# Minibinder mutations against an actinomycete PadR regulator

This site on a PadR family transcriptional regulator from Actinomycetes poses a mixed chemical problem. Tyrosine and tryptophan rings lie among an aspartate and several arginines, so a binder has to cover nonpolar surface while leaving the charges with water or a partner. The binder here is a helical minibinder of 91 residues. All structures and binding effects come from computation, not measurement.

Target sequence: MEPLGRIGGATVDVLEVLLGSDQPRWGLEIIKLTGRPSGSVYPLLDRLERAGWVTSSWDDDSERRGPRRRMYVLTPDGAREAVKVCAKAAGRAGRRTRSTPATRPEVAR

Starting binder: QKRRIKLAKKFKKLFKKIKKKYPKLKKIFDKFDKAVDKVVEKPDDNDSIRAEFHSLLSQAFKEAPEDDEKLEEILHNAAADFIELLNEFLQ

Predicted complex (target, then binder):
Amino acid sequence: MEPLGRIGGATVDVLEVLLGSDQPRWGLEIIKLTGRPSGSVYPLLDRLERAGWVTSSWDDDSERRGPRRRMYVLTPDGAREAVKVCAKAAGRAGRRTRSTPATRPEVAR
Amino acid sequence: QKRRIKLAKKFKKLFKKIKKKYPKLKKIFDKFDKAVDKVVEKPDDNDSIRAEFHSLLSQAFKEAPEDDEKLEEILHNAAADFIELLNEFLQ
Repeated sequence: MEPLGRIGGATVDVLEVLLGSDQPRWGLEIIKLTGRPSGSVYPLLDRLERAGWVTSSWDDDSERRGPRRRMYVLTPDGAREAVKVCAKAAGRAGRRTRSTPATRPEVAR
Repeated sequence: QKRRIKLAKKFKKLFKKIKKKYPKLKKIFDKFDKAVDKVVEKPDDNDSIRAEFHSLLSQAFKEAPEDDEKLEEILHNAAADFIELLNEFLQ
């Protein structure tokens, strides 16, 4: 798995959605859950997959209900690194004093 | 190897159906056709073609009717199919 280099907020949002998912997610669903534009999310998913953080496959519900859906899931290595990335971003970014869940000795805010 | 050509043919069939059903998207999907051709003809220029495809896709989402979920799904599938084509060619 290759490192991503610089990681922006849209990348963190996508990783958080995938980490919070017990199953593969359809790309449109990721876009709706992140609230990020499709034009931003698809390049991120492409880059994540090329770097080995994500893998994708067709959910071929081929009983002719509509176009196939491309489903995305973190690879095992990607999930481990996404946990680190998202934890770092949460500790830095916002928080409304999210420290409540675990009384951690962090800067309250 | 034949997978790349077969996938490209699937793209062109899909784009043809979209252009027929949504004539106002014809111009943008003609550009998608050209982008697919570039991938098949010049695989080493994939970064530039990838950026072009994502730009075209973003424009297509902006031009598509907001309440047409079937078109949105089709556009998302086209994006995934194109990314698969590019990545198959890179390795």

The binder meets the target mainly through helices 3 and 4. Each mutant is made from, and compared with, the template, meaning the best design so far. Mutations always refer to binder residues.

## Lys70Asp

I'd call Lys70Asp a predicted loser for binding the target. Lys70, on helix 4, has no lasting contact with the target, and the mutant cannot be placed reliably. The contacts do not explain the cost of this charge reversal.

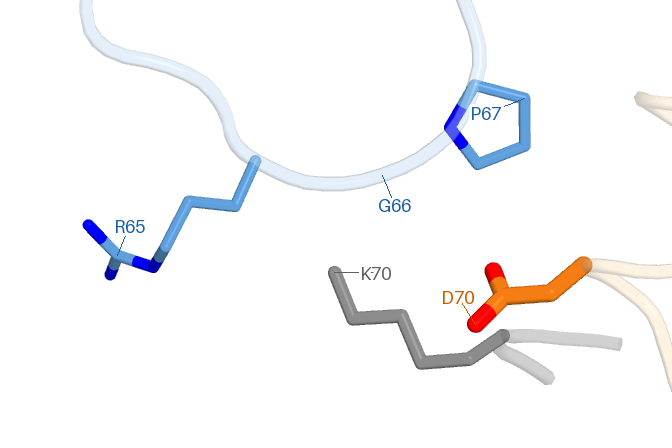
Lys70Asp near target Arg65, Gly66 and Pro67, with the old side chain gray, the new one orange and target residues blue. Here and below, any dashes link polar atoms that lie close in one sampled model; only those that persist from model to model count as bonds in the text.

## Arg50Asn

With Arg50Asn, predicted binding gets worse. The binder's Arg50, on helix 3, forms a salt bridge with target Asp46 and rests against the target's own Arg50 despite their like charges. The mutant's position is uncertain, but a short, neutral asparagine cannot keep the salt bridge, which may outweigh any relief from repulsion.

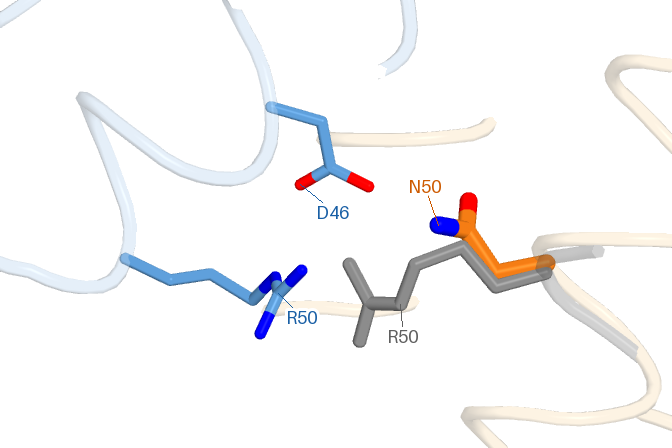
Arg50Asn laid onto the template's pose, with target Asp46 and Arg50.

## Arg50Phe and Glu84Arg

The mutant carrying Arg50Phe and Glu84Arg shows reduced predicted binding. No dependable arrangement emerges for it. Phenylalanine cannot pair with target Asp46, while on helix 4 an arginine replaces the glutamate that hydrogen-bonds to target Trp58, bringing positive charge toward an arginine-rich surface. Either change could be responsible.

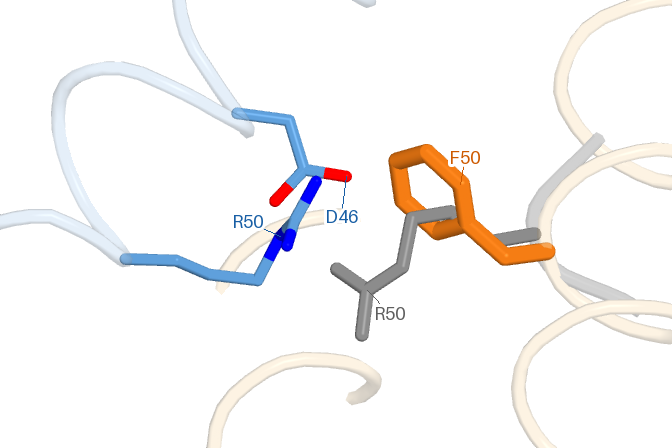
Arg50Phe laid onto the template's pose, with target Asp46 and Arg50.

## His54Phe

The computed outcome of His54Phe is a far more stable complex. On helix 3, histidine touches target Pro43 and hydrogen-bonds to Asp46. Phenylalanine gives up that bond and lies against target Tyr42, Pro43 and Asp46, suggesting that this stretch of helix suits a larger nonpolar ring.

Elsewhere, binder Asn87 gains a hydrogen bond to target Asp46, perhaps making up for the lost one. Binder Lys10 no longer sits near the like charge of target Arg68, and binder His76 loses contact with target Ile31. This mutant becomes the template.

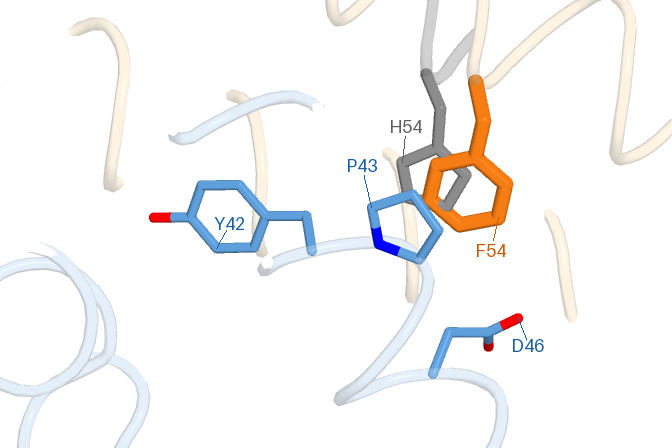
His54Phe with target Tyr42, Pro43 and Asp46.

## Phe54Val and Ala80Ile

Together, Phe54Val and Ala80Ile push predicted binding sharply downward. The mutant has no trustworthy placement. Valine probably cannot cover what the Phe54 ring covers, and isoleucine may crowd the spot where Ala80, on helix 4, fits against target Trp58 and Arg70. The two effects cannot be separated.

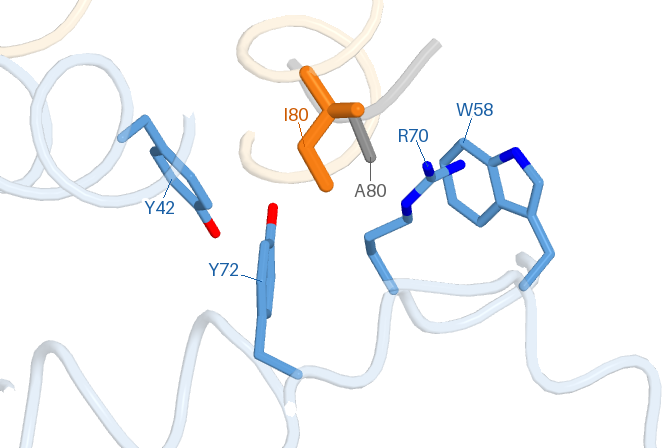
Ala80Ile with target Tyr42, Trp58, Arg70 and Tyr72.

## Glu73Pro and Asn87Val

The mutant with Glu73Pro and Asn87Val is expected to bind much less strongly. In the template, Glu73 leans on target Trp26 and Asn87 hydrogen-bonds to target Asp46. The new geometry is unresolved, but both mutations could harm helix 4's contribution: proline disrupts helical backbones, and valine's side chain cannot hydrogen-bond.

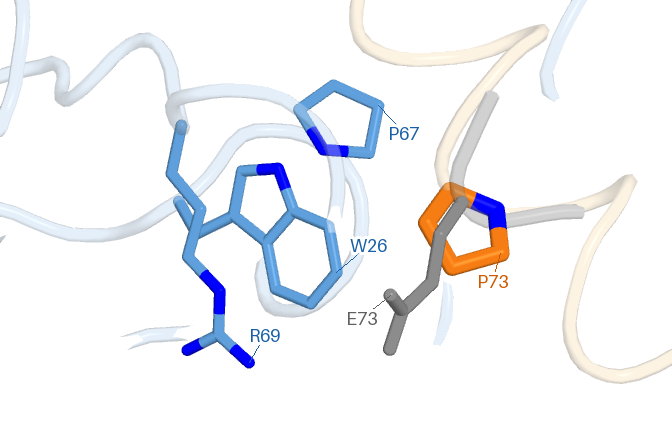
Glu73Pro with target Trp26, Pro67 and Arg69.

## His76Ser and Glu84Ala

I'd call His76Ser with Glu84Ala a heavy loser for predicted binding. His76, on helix 4, sits against target Leu28 and Tyr42 and hydrogen-bonds to the tyrosine. Glu84 hydrogen-bonds to target Trp58 and, in this template, forms a salt bridge with target Arg70. Shortening both plausibly weakens separate anchors, although the model settles on no clear complex.

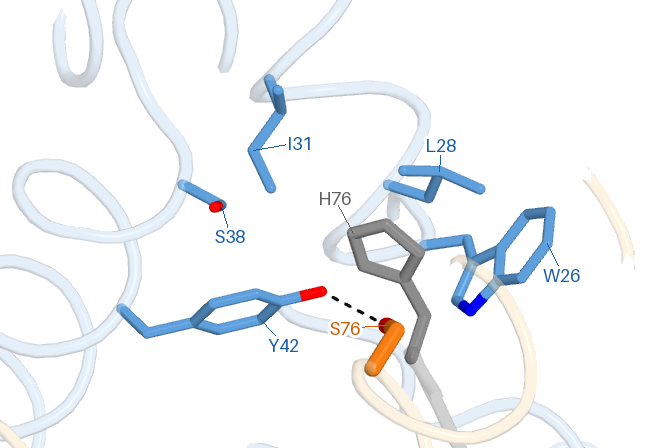
His76Ser with target Trp26, Leu28, Ile31, Ser38 and Tyr42.

## Ile83Val

When it comes to Ile83Val, modelled binding gets much worse. Ile83 reaches from helix 4 to target Tyr42 and Asp46. Valine is similarly branched and nonpolar but one carbon smaller, and the mutant cannot be positioned with confidence. That extra reach may be what completes the packing here.

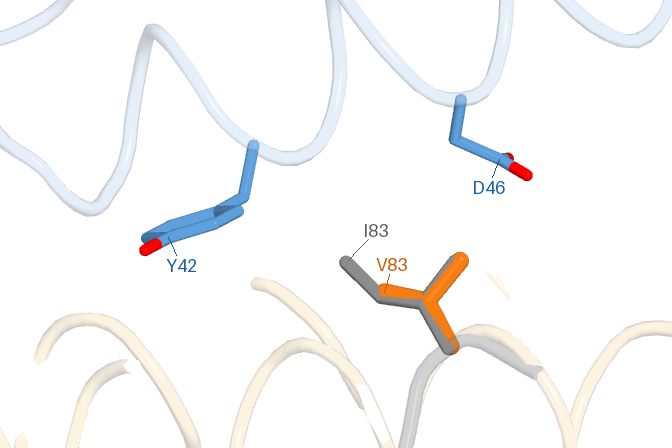
Ile83Val with target Tyr42 and Asp46.

## Glu84Phe

The Glu84Phe mutant shows reduced computed binding. Phenylalanine lies against target Trp58 but gives up the hydrogen bond to it and the salt bridge with target Arg70. Binder Asn77 also loses its hydrogen bond to the backbone of target Arg68. Ring contact apparently does not repay these polar losses.

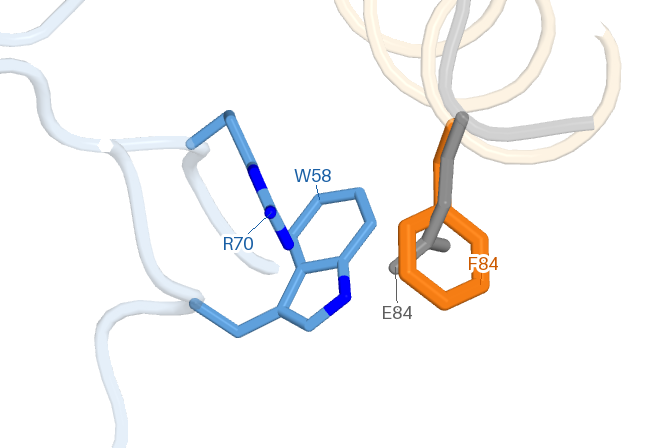
Glu84Phe with target Trp58 and Arg70.

## Ala79Trp

Ala79Trp is predicted to destabilize the complex severely. Ala79, on helix 4, puts its methyl group against target Tyr42. No convincing fit is found for the mutant, and the likely reason is that an indole needs more room than this close approach allows.

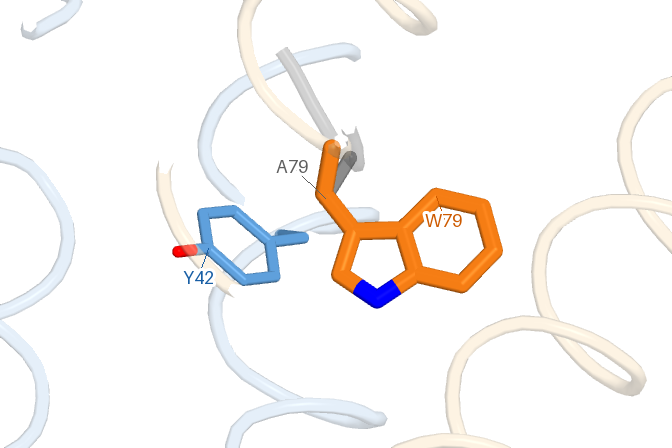
Ala79Trp with target Tyr42.

## Glu84Asp

Basically, Glu84Asp pushes predicted binding far downward. Aspartate keeps both the hydrogen bond to target Trp58 and the salt bridge with target Arg70, so the contacts do not explain the drop. The shorter side chain might reach the same partners only with poorer geometry.

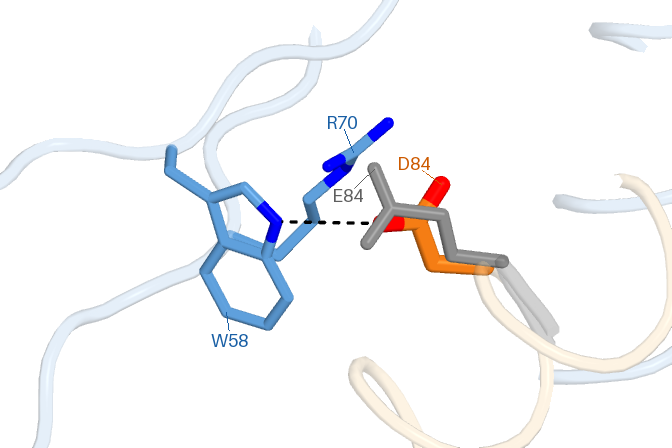
Glu84Asp with target Trp58 and Arg70.

## Asn87Ile

The Asn87Ile mutant is expected to bind far less strongly. The asparagine amide hydrogen-bonds to target Asp46, which an isoleucine side chain cannot do. The mutant's binding mode is unclear, but a nonpolar group here could shield that carboxylate from water while offering it no partner.

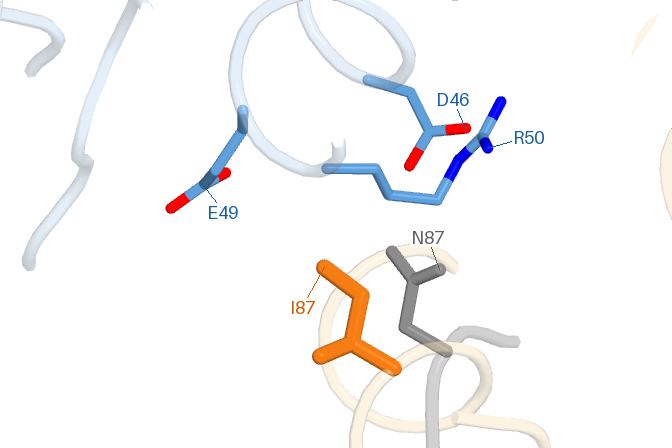
Asn87Ile laid onto the template's pose, with target Asp46, Glu49 and Arg50.

## Phe54Tyr and His76Ser

I'd call Phe54Tyr with His76Ser a predicted loser by a wide margin. Tyr54 still touches target Pro43 and Asp46 and adds a hydrogen bond to the aspartate, but loses contact with target Tyr42. Ser76 keeps target Leu28 and the hydrogen bond to Tyr42, without histidine's packing against that ring. Uncovering Tyr42 is a plausible shared cause, though neither mutation is isolated.

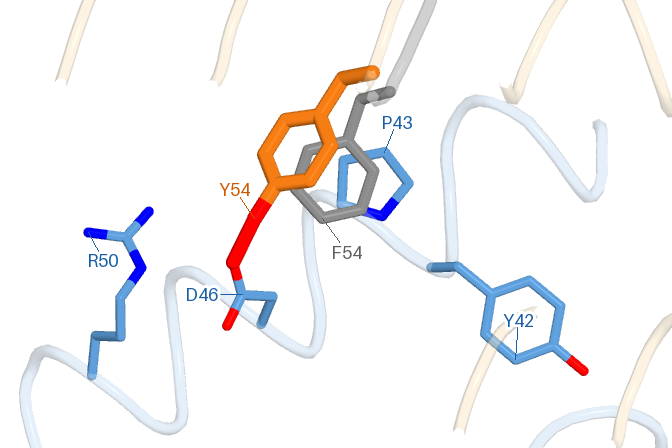
Phe54Tyr with target Tyr42, Pro43, Asp46 and Arg50.

## Ala80Tyr

With Ala80Tyr, computed binding gets much worse. Alanine nestles against target Trp58 and Arg70, whereas the tyrosine mutant finds no well-defined seat. Crowding is the natural inference, and it also fits the earlier double mutant containing Ala80Ile.

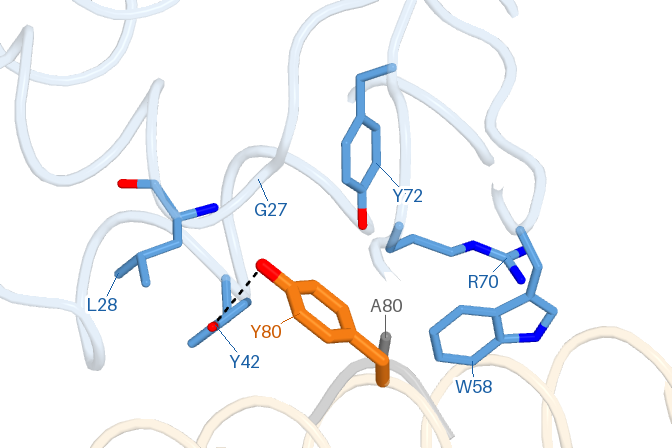
Ala80Tyr with target Leu28, Tyr42, Trp58, Arg70 and Tyr72.

## Asp81Glu

The Asp81Glu mutant shows improved predicted binding. At this helix 4 position, both acids touch target Trp58 and form a salt bridge with target Arg68, so no new contact explains the gain. Glutamate may reach these partners more comfortably, and it generally favors helices more than aspartate does. The template now carries His54Phe and Asp81Glu.

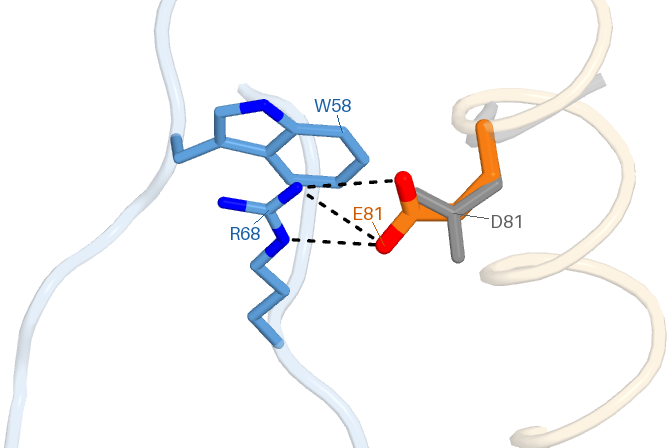
Asp81Glu with target Trp58 and Arg68.

## His76Val and Glu81Lys

The modelled outcome of His76Val with Glu81Lys is a far less stable complex. Its structure remains in doubt. Valine cannot reproduce histidine's hydrogen bond to target Tyr42, and lysine puts a positive charge where glutamate pairs with target Arg68. Both could hurt, in unknown proportions.

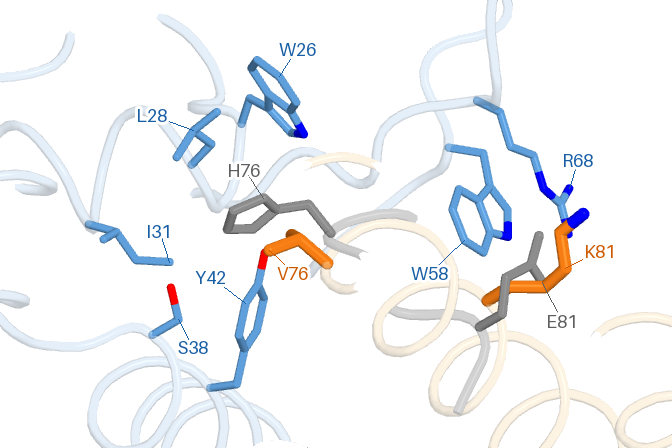
His76Val and Glu81Lys laid onto the template's pose, with target residues including Leu28, Tyr42, Trp58 and Arg68.

## Phe54Ser

Phe54Ser pushes predicted binding steeply downward. Serine retains contact with target Pro43 but loses Tyr42 and Asp46. As a lone mutation, it supports the inference that position 54 needs enough nonpolar surface to span this part of the target helix.

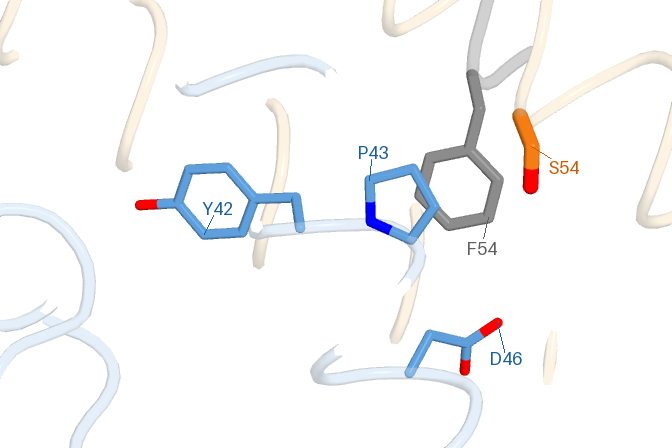
Phe54Ser with target Tyr42, Pro43 and Asp46.

## Ile5Lys and Tyr22Ala

The mutant with Ile5Lys and Tyr22Ala is expected to bind more strongly. Neither position 5, on helix 1, nor position 22, in a loop, makes persistent contact with the target before or after. Binder Glu84 loses some packing against target Trp58 but keeps its hydrogen bond. The contacts do not account for the gain, and neither mutation can be credited alone. Both are carried forward.

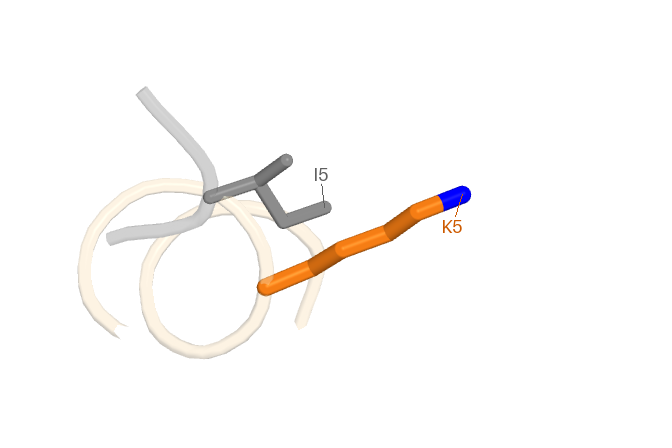
Ile5Lys, with no target residue close enough to be drawn.

## The design with Ile5Lys, Tyr22Ala, His54Phe and Asp81Glu

The best design overall combines these four mutations. Its predicted binding is far better than that of the start, and its interface is modelled with confidence.

Final binder: QKRRKKLAKKFKKLFKKIKKKAPKLKKIFDKFDKAVDKVVEKPDDNDSIRAEFFSLLSQAFKEAPEDDEKLEEILHNAAAEFIELLNEFLQ

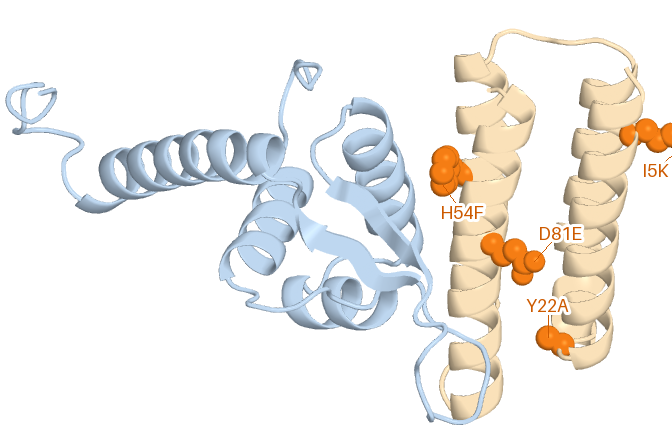
The final complex, with the target pale blue, the binder pale orange and the side chains that differ from the start as orange spheres.

## What this target wants from a binder

The predictions favor close packing around target Tyr42, supplied by binder Phe54, Phe61, His76, Ala79 and Ile83. Position 54 prefers phenylalanine to histidine or serine, and position 83 prefers isoleucine to valine. His76 offers both a ring and a hydrogen bond, although its replacements appear only in double mutants, and Phe61 is untested. Binder positions 79 and 80 are best kept small, since a large aromatic at either carries a heavy predicted cost.

Around that center, the predictions favor polar partners of the proper length. Target Asp46 takes a salt bridge from binder Arg50 and a hydrogen bond from binder Asn87. Beside target Trp58, glutamate outranks aspartate at both binder positions 81 and 84. Glu84 pairs with target Arg70, while Glu81's salt bridge to target Arg68 is absent from the final model. Along the target's basic loop, binder Glu73 pairs with Arg64 and Arg69, and binder Asn77 hydrogen-bonds to the Arg68 backbone.

The predictions argue against nonpolar replacements at binder positions 84 and 87, asparagine at 50 and aspartate at 70. Positive charge at 81 or 84 and proline at 73 also look unfavorable, though that evidence comes only from paired mutations.